The starting design is a helical minibinder of 93 residues, and its target is a DUF6527 family protein from Alphaproteobacteria, possibly just one domain of it.

Target sequence: MRYQLTEIERFPAQIEPGVLYYSQEFKMCAHRCACGCGDVIQLPVDNQNYRITVGAKGVTLRPSIGNWNVCDAHYYITDGGVEWMPTWSAEQVAAGRAAEDARRDNYYARKATWSKRIKLWLVSLLSWFRRG

Starting design: SVDDDFKEFIRSLMEEAAQKGPGYDVDLDEILKLLKELKKEAKKNKKLKDIIEKAEKAIKKFKESGDYKYLYEIYESIKALRKLYEEAKKEKQ

Folding the sequences together gives this model.
Amino acid sequence: MRYQLTEIERFPAQIEPGVLYYSQEFKMCAHRCACGCGDVIQLPVDNQNYRITVGAKGVTLRPSIGNWNVCDAHYYITDGGVEWMPTWSAEQVAAGRAAEDARRDNYYARKATWSKRIKLWLVSLLSWFRRG
Amino acid sequence: SVDDDFKEFIRSLMEEAAQKGPGYDVDLDEILKLLKELKKEAKKNKKLKDIIEKAEKAIKKFKESGDYKYLYEIYESIKALRKLYEEAKKEKQ
């Protein structure tokens, strides 16, 4: 299985197999799981999350992708190819889930900040229109 | 900027949808409630009312499906609302 990078503003309605889409507008990437299950995996692209690099041999995505809630596929995308990771023990899966829980806590903290600003802005709009 | 804050919020919701999380989001519910209040103030402004209704519909569809295409519609509707608000402020200056 190979992936080619396609840069777009927004993801299409249908995610094609073998294509890694990168949305510059939202700094997100998406691809269909390498195992063939058909699941669409969406990942944030920034210095704190996933990074895309392009070499002469193709696209590289880091860190690894783990599709734990669907098919347990675990792999890197390297130079357009798929590097399959060994099957993890129950202990390794538990450690990976603990790391995911920590990322989830950070996600909720980030989300709370942005949502608070949006709500305050909406309240200011409401106040403005009520006065006029 | 509010647009940048909303982009980051949309990114976070895309992550949540990819994990097949619940379509229930407390922040979206609170945003929907505020939009409903704002719609009451928009009775004589058809353009504002139409934008708010579009945002409400997109939020409801996202909550029902988790489909990221409705997140783009939410984003576009809130961006349109901000532009209309800024225009209205300038006209009253």

The binder's first, second and fourth helices lie along a helical stretch of the target rich in aromatic and greasy side chains, including W121, L122, L125 and F129. The first and fourth also meet a patch around target F26, and binder acids pair with target lysines and arginines. All structures and binding outcomes here are computational estimates, and none has been measured. Each trial alters the template, the best design so far, and substitutions always refer to binder residues.

What happens with F9Y+E41F+K79E, when F9 rests against target K111, S115 and I118, E41 pairs with target R130, and K79 has no steady partner? The trial is predicted to impair binding, and the template stays. Y9 keeps the same neighbors and E79 remains unengaged, while F41 meets target L126, F129 and R130. Its salt bridge is gone, as is binder E15's to target R110, so lost charge pairing may outweigh the added packing.

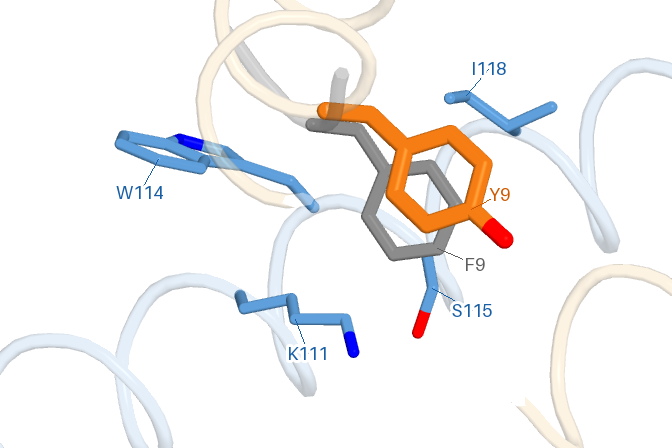
F9Y beside target K111, S115 and I118, with the old side chain gray, the new one orange and target residues blue. The close-ups each come from a single predicted structure, whose polar contacts are dashed; the text goes by what most predictions agree on, which may be fewer bonds.

How does F6Y+A88G fare, with F6 touching target I118 and A88 touching target W128? It is predicted to impair binding greatly, and no reliable pose emerges. A hydroxyl may suit the greasy I118 site poorly, and glycine may loosen the helix.

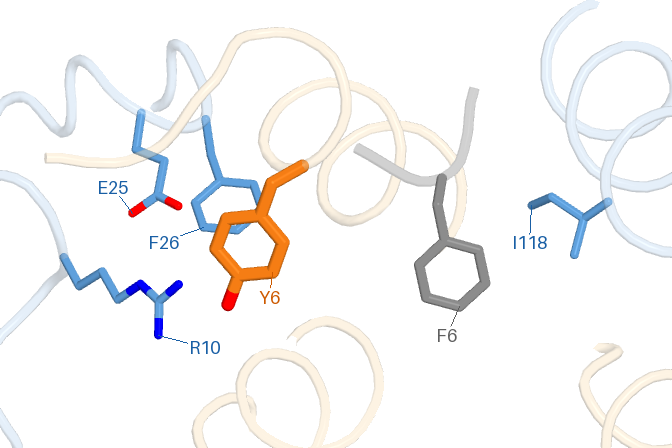
F6Y, laid onto the template's pose, with target R10, E25, F26 and I118.

What about E30A+E37N+L81A, where the glutamates pair with target K119 and R130, respectively, and L81 lies against target W121 and L125? Binding is predicted to be impaired, with the placement uncertain. Removing charges while shrinking a hydrophobic side chain could explain this.

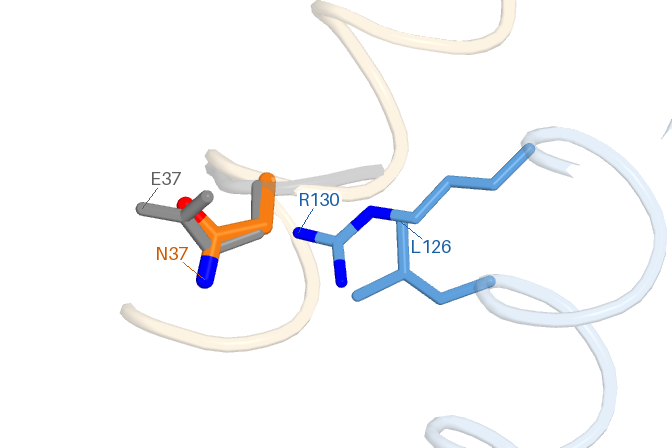
E37N with target L126 and R130.

What comes of S12T+L38A, given that S12 adjoins target Y107 and K111, hydrogen-bonding to Y107 through its backbone, and L38 meets target L125, L126 and F129? This pair is predicted to impair binding. The pose is unresolved, but alanine would probably cover less of that greasy patch.

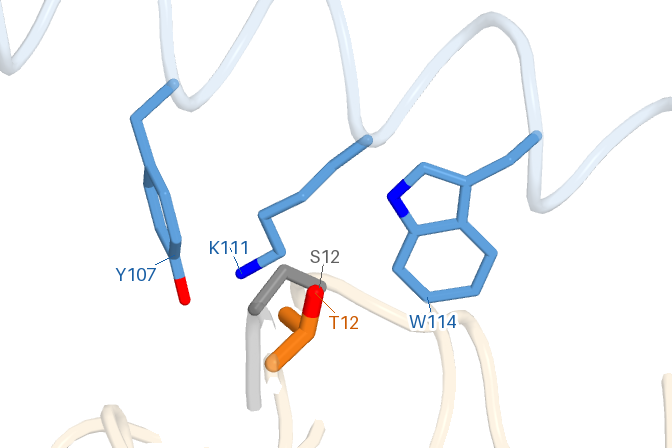
S12T among target Y107, K111 and W114.

And D5E+M14Y+Y85L+K89F? D5 pairs with target R117, M14 touches target F26 and M28, Y85 meets target L125 and W128, and K89 also rests on W128. Binding is predicted to be severely impaired. With widely scattered changes and no dependable pose, the cause stays open.

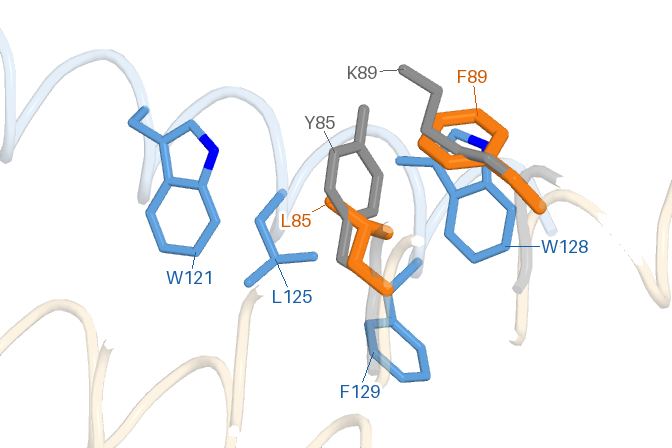
Y85L and K89F with target W121, L125, W128 and F129.

What does D25N+I31K+Y72K do? D25 pairs with target K111, I31 touches target I118 and L122, and Y72 lies against target R10 and F26 while hydrogen-bonding to the backbone of target F11. The trial is predicted to impair binding sharply and yields no trustworthy pose. Both new lysines plausibly clash chemically with sites that mix hydrophobic and positive groups.

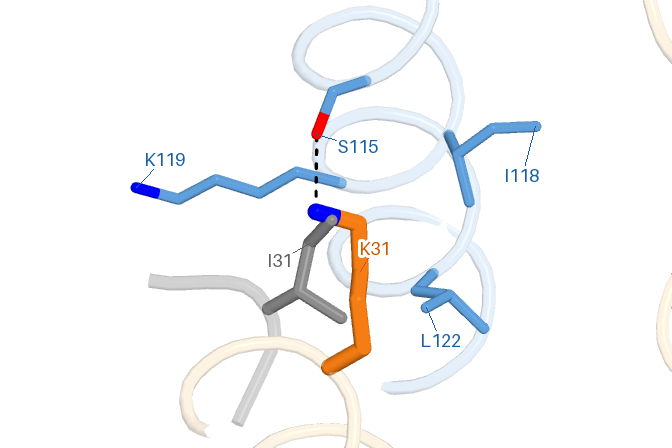
I31K with target S115, I118, K119 and L122.

How does the template respond to S12E+K20R+I31Y+Y85L? K20 pairs with target D39, while S12, I31 and Y85 sit by target Y107, L122 and W128, respectively. The combination is predicted to impair binding. Tyrosine might crowd the space at position 31, though the pose is too uncertain to tell.

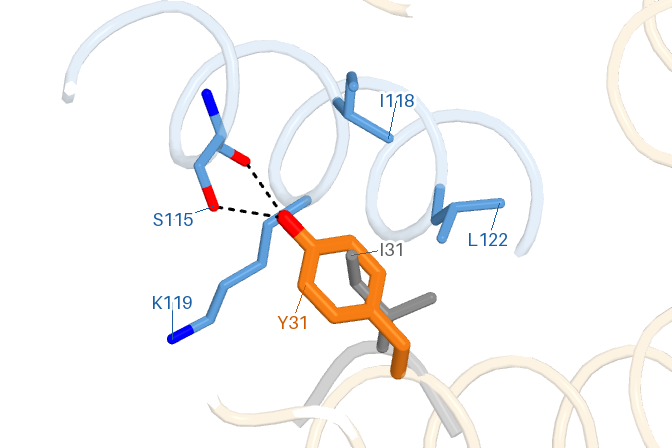
I31Y facing target S115, I118, K119 and L122.

What follows from F9A+K20S+E76Y, which replaces the ring against target I118 and the partners of target D39 and R10? Binding is predicted to be heavily impaired, without a settled pose. Alanine probably leaves a gap, and neither serine nor tyrosine can sustain a salt bridge.

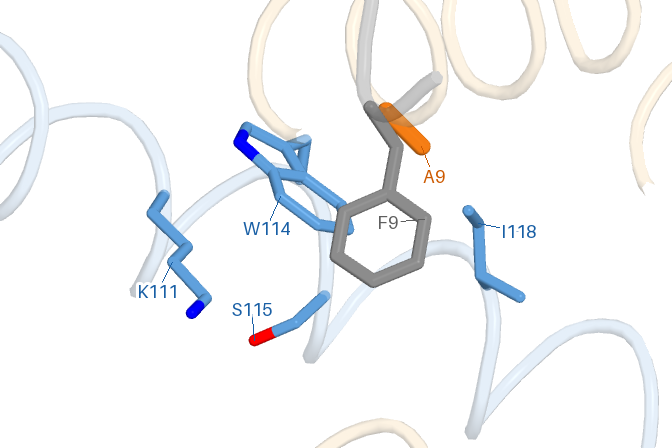
F9A with target K111, W114, S115 and I118.

Where does S12A+E30R+L38Q+K92I lead, with the old residues meeting target Y107, K119, L125 and W128, in that order? It is predicted to impair binding, and the placement is doubtful. R30 could repel target K119, while Q38 would bring a polar amide to a hydrophobic surface.

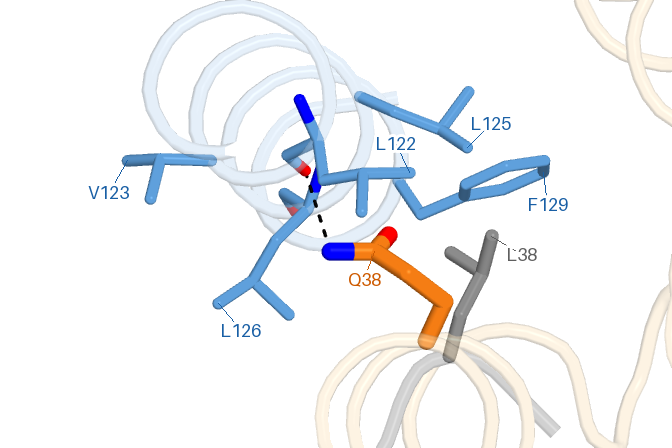
L38Q with target L122, L125, L126 and F129.

What is the effect of E15T+E37Y, when E15 touches target P44 and Y107 and pairs with R110, and E37 touches target L126 and pairs with R130? Binding is predicted to stay about the same, so the starting design remains the template. T15 keeps only Y107, and Y37 only L126. Both salt bridges disappear, suggesting that neither is essential.

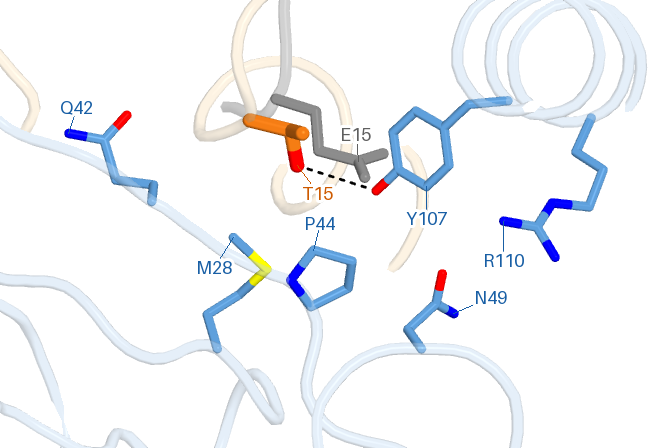
E15T with target P44, Y107 and R110.

How about I31L+L38F+K92Y, at positions facing target I118 and L122, the target's L125 patch, and target W128? The trial is predicted to impair binding and gives no clear pose. Positions 31 and 38 stay hydrophobic, so shape may matter too, although K92Y could be responsible.

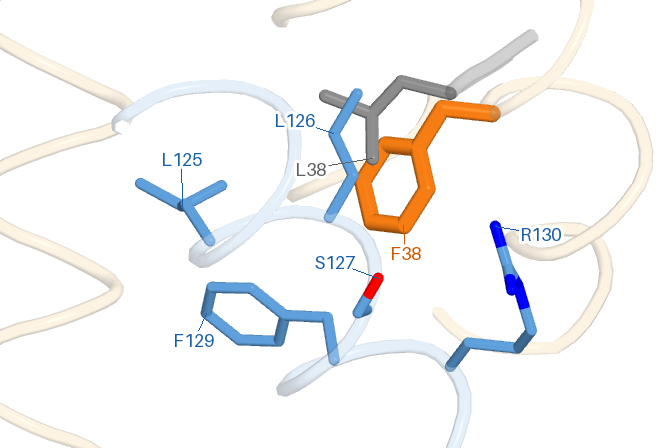
L38F with target L125, L126 and F129.

What does E15L+G21K+K92R bring, with E15 at target P44, Y107 and R110, G21 lacking a steady partner, and K92 on target W128? It is predicted to improve binding and becomes the template. L15 gives up the salt bridge but nestles among target M28, P44 and Y107, a largely nonpolar site that leucine probably fills better than glutamate or threonine. R92 adds a hydrogen bond to the W128 backbone, despite positive target R131 nearby, and K21 finds no steady partner. Credit cannot be given to any one substitution.

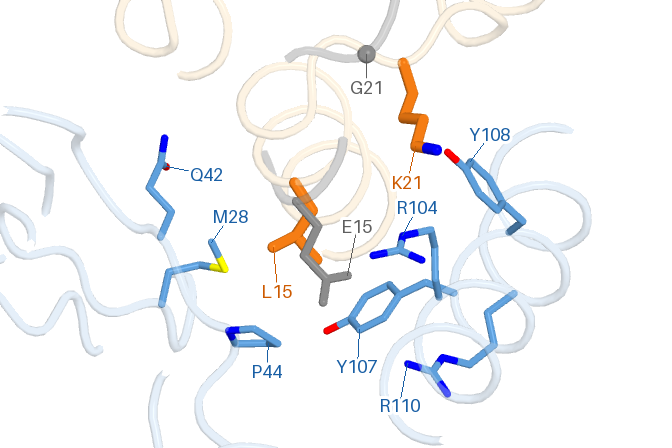
E15L and G21K with target M28, P44, Y107 and Y108.

How does this template take F6R+E8D+E37A, where the old residues touch target I118, W114 and L126, and E37 also pairs with target R130? Binding is predicted to be greatly impaired. R6 and D8 now pair with target E25 and K111, and A37 keeps only L126. Binder V2 and D5 lose packing against target W121 and R117, suggesting a displaced first helix for which new salt bridges do not compensate.

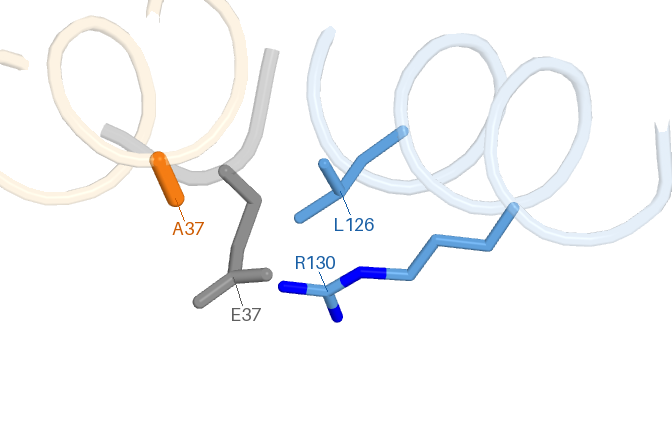
E37A with target L126 and R130.

What about R11K+D25V? R11 hydrogen-bonds to the backbone of target F26 and K27 and pairs with target D46, while D25 has no steady contact in this template. The pair is predicted to improve binding and is carried forward. K11 keeps the F26 bond, loses K27 and D46, and gains target M28 and Y107, while V25 stays unengaged. The slimmer lysine may fit better, but the contacts offer no clear explanation.

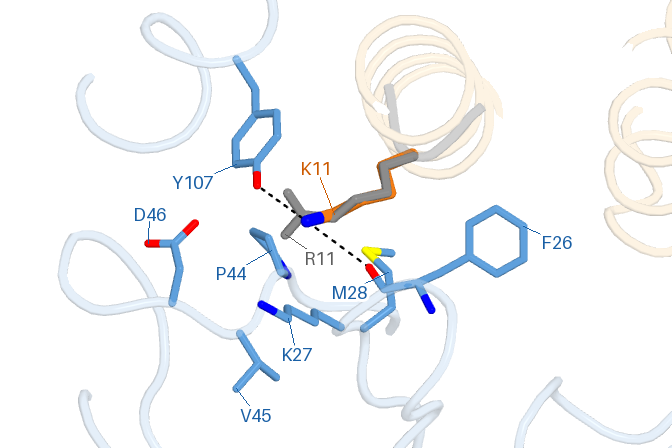
R11K with target F26, K27, M28, D46 and Y107.

What results from Q19H+A42V+E76D+L81I? Q19 hydrogen-bonds to target N69 and R104, A42 has no steady contact, E76 pairs with target R10 but lies near negative target E25, and L81 meets target W121 and L125. Binding is predicted to improve, and all these substitutions join the template. H19 bonds to and rests against R104, V42 reaches target F129, and D76 keeps R10 without the close approach to E25. I81 only grazes its neighbors, so added packing elsewhere and reduced repulsion may together account for the gain.

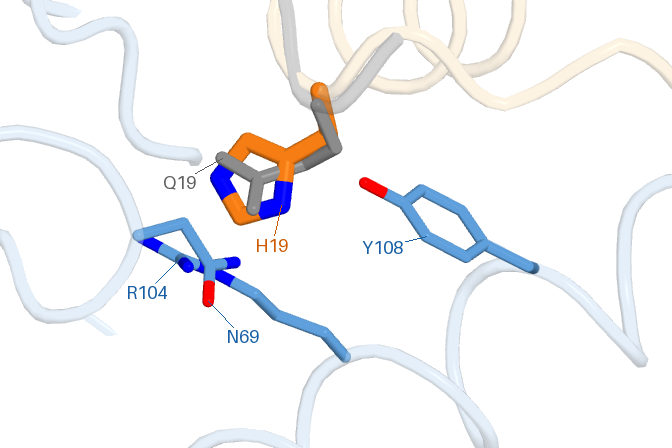
Q19H with target N69, R104 and Y108.

What happens with L13R+E16P, when L13 just brushes target K111, and E16 pairs with K111 and touches target Y108? The trial is predicted to impair binding severely and is dropped. Neither new residue makes steady contact, and binder F9 slips from target K111, S115 and I118 toward W114. Proline may distort the helix, and arginine may be unwelcome near K111.

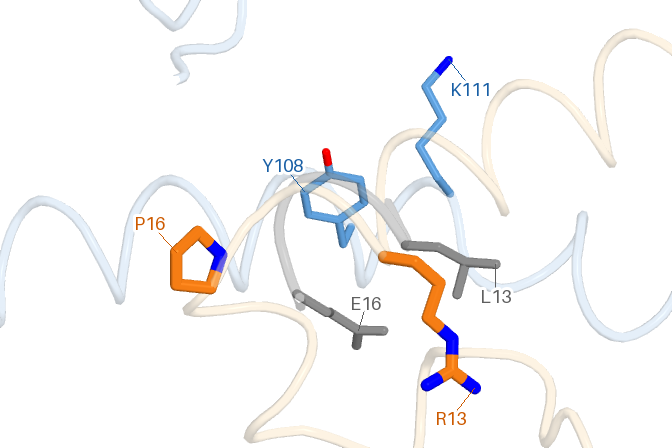
E16P and L13R with target Y108 and K111.

The best design overall carries R11K+E15L+Q19H+G21K+D25V+A42V+E76D+L81I+K92R. It has a confidently modelled interface and is predicted to bind far better than the starting design.

Final design: SVDDDFKEFIKSLMLEAAHKKPGYVVDLDEILKLLKELKKEVKKNKKLKDIIEKAEKAIKKFKESGDYKYLYEIYDSIKAIRKLYEEAKKERQ

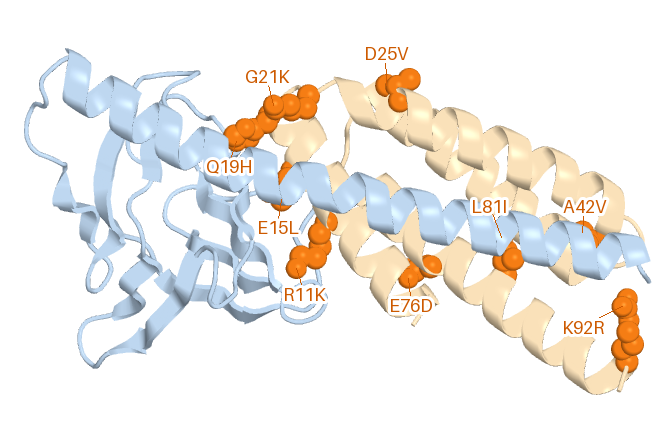
The final complex, with the target pale blue, the binder pale orange and side chains that differ from the start as orange spheres.

What does this target want from a binder? Although no substitution was tested alone, the predictions favor well-fitted hydrophobic side chains along its helical stretch: binder F6 and F9 at target I118, I31 and L34 at L122, L38 and V42 at F129, and Y85 at W128. Around the target's F26 and M28, they favor binder K11, M14, L15 and Y72. At the edges, they favor binder H19 at target R104, R92 at target W128, and acids at positions 16, 30 and 76 facing target K111, K119 and R10, while the salt bridges from positions 15 and 37 appear dispensable. They disfavor shrinking, enlarging or charging the hydrophobic anchors at 6, 9, 31 and 38, reversing the charge opposite target K119, and putting proline or glycine into the contact helices.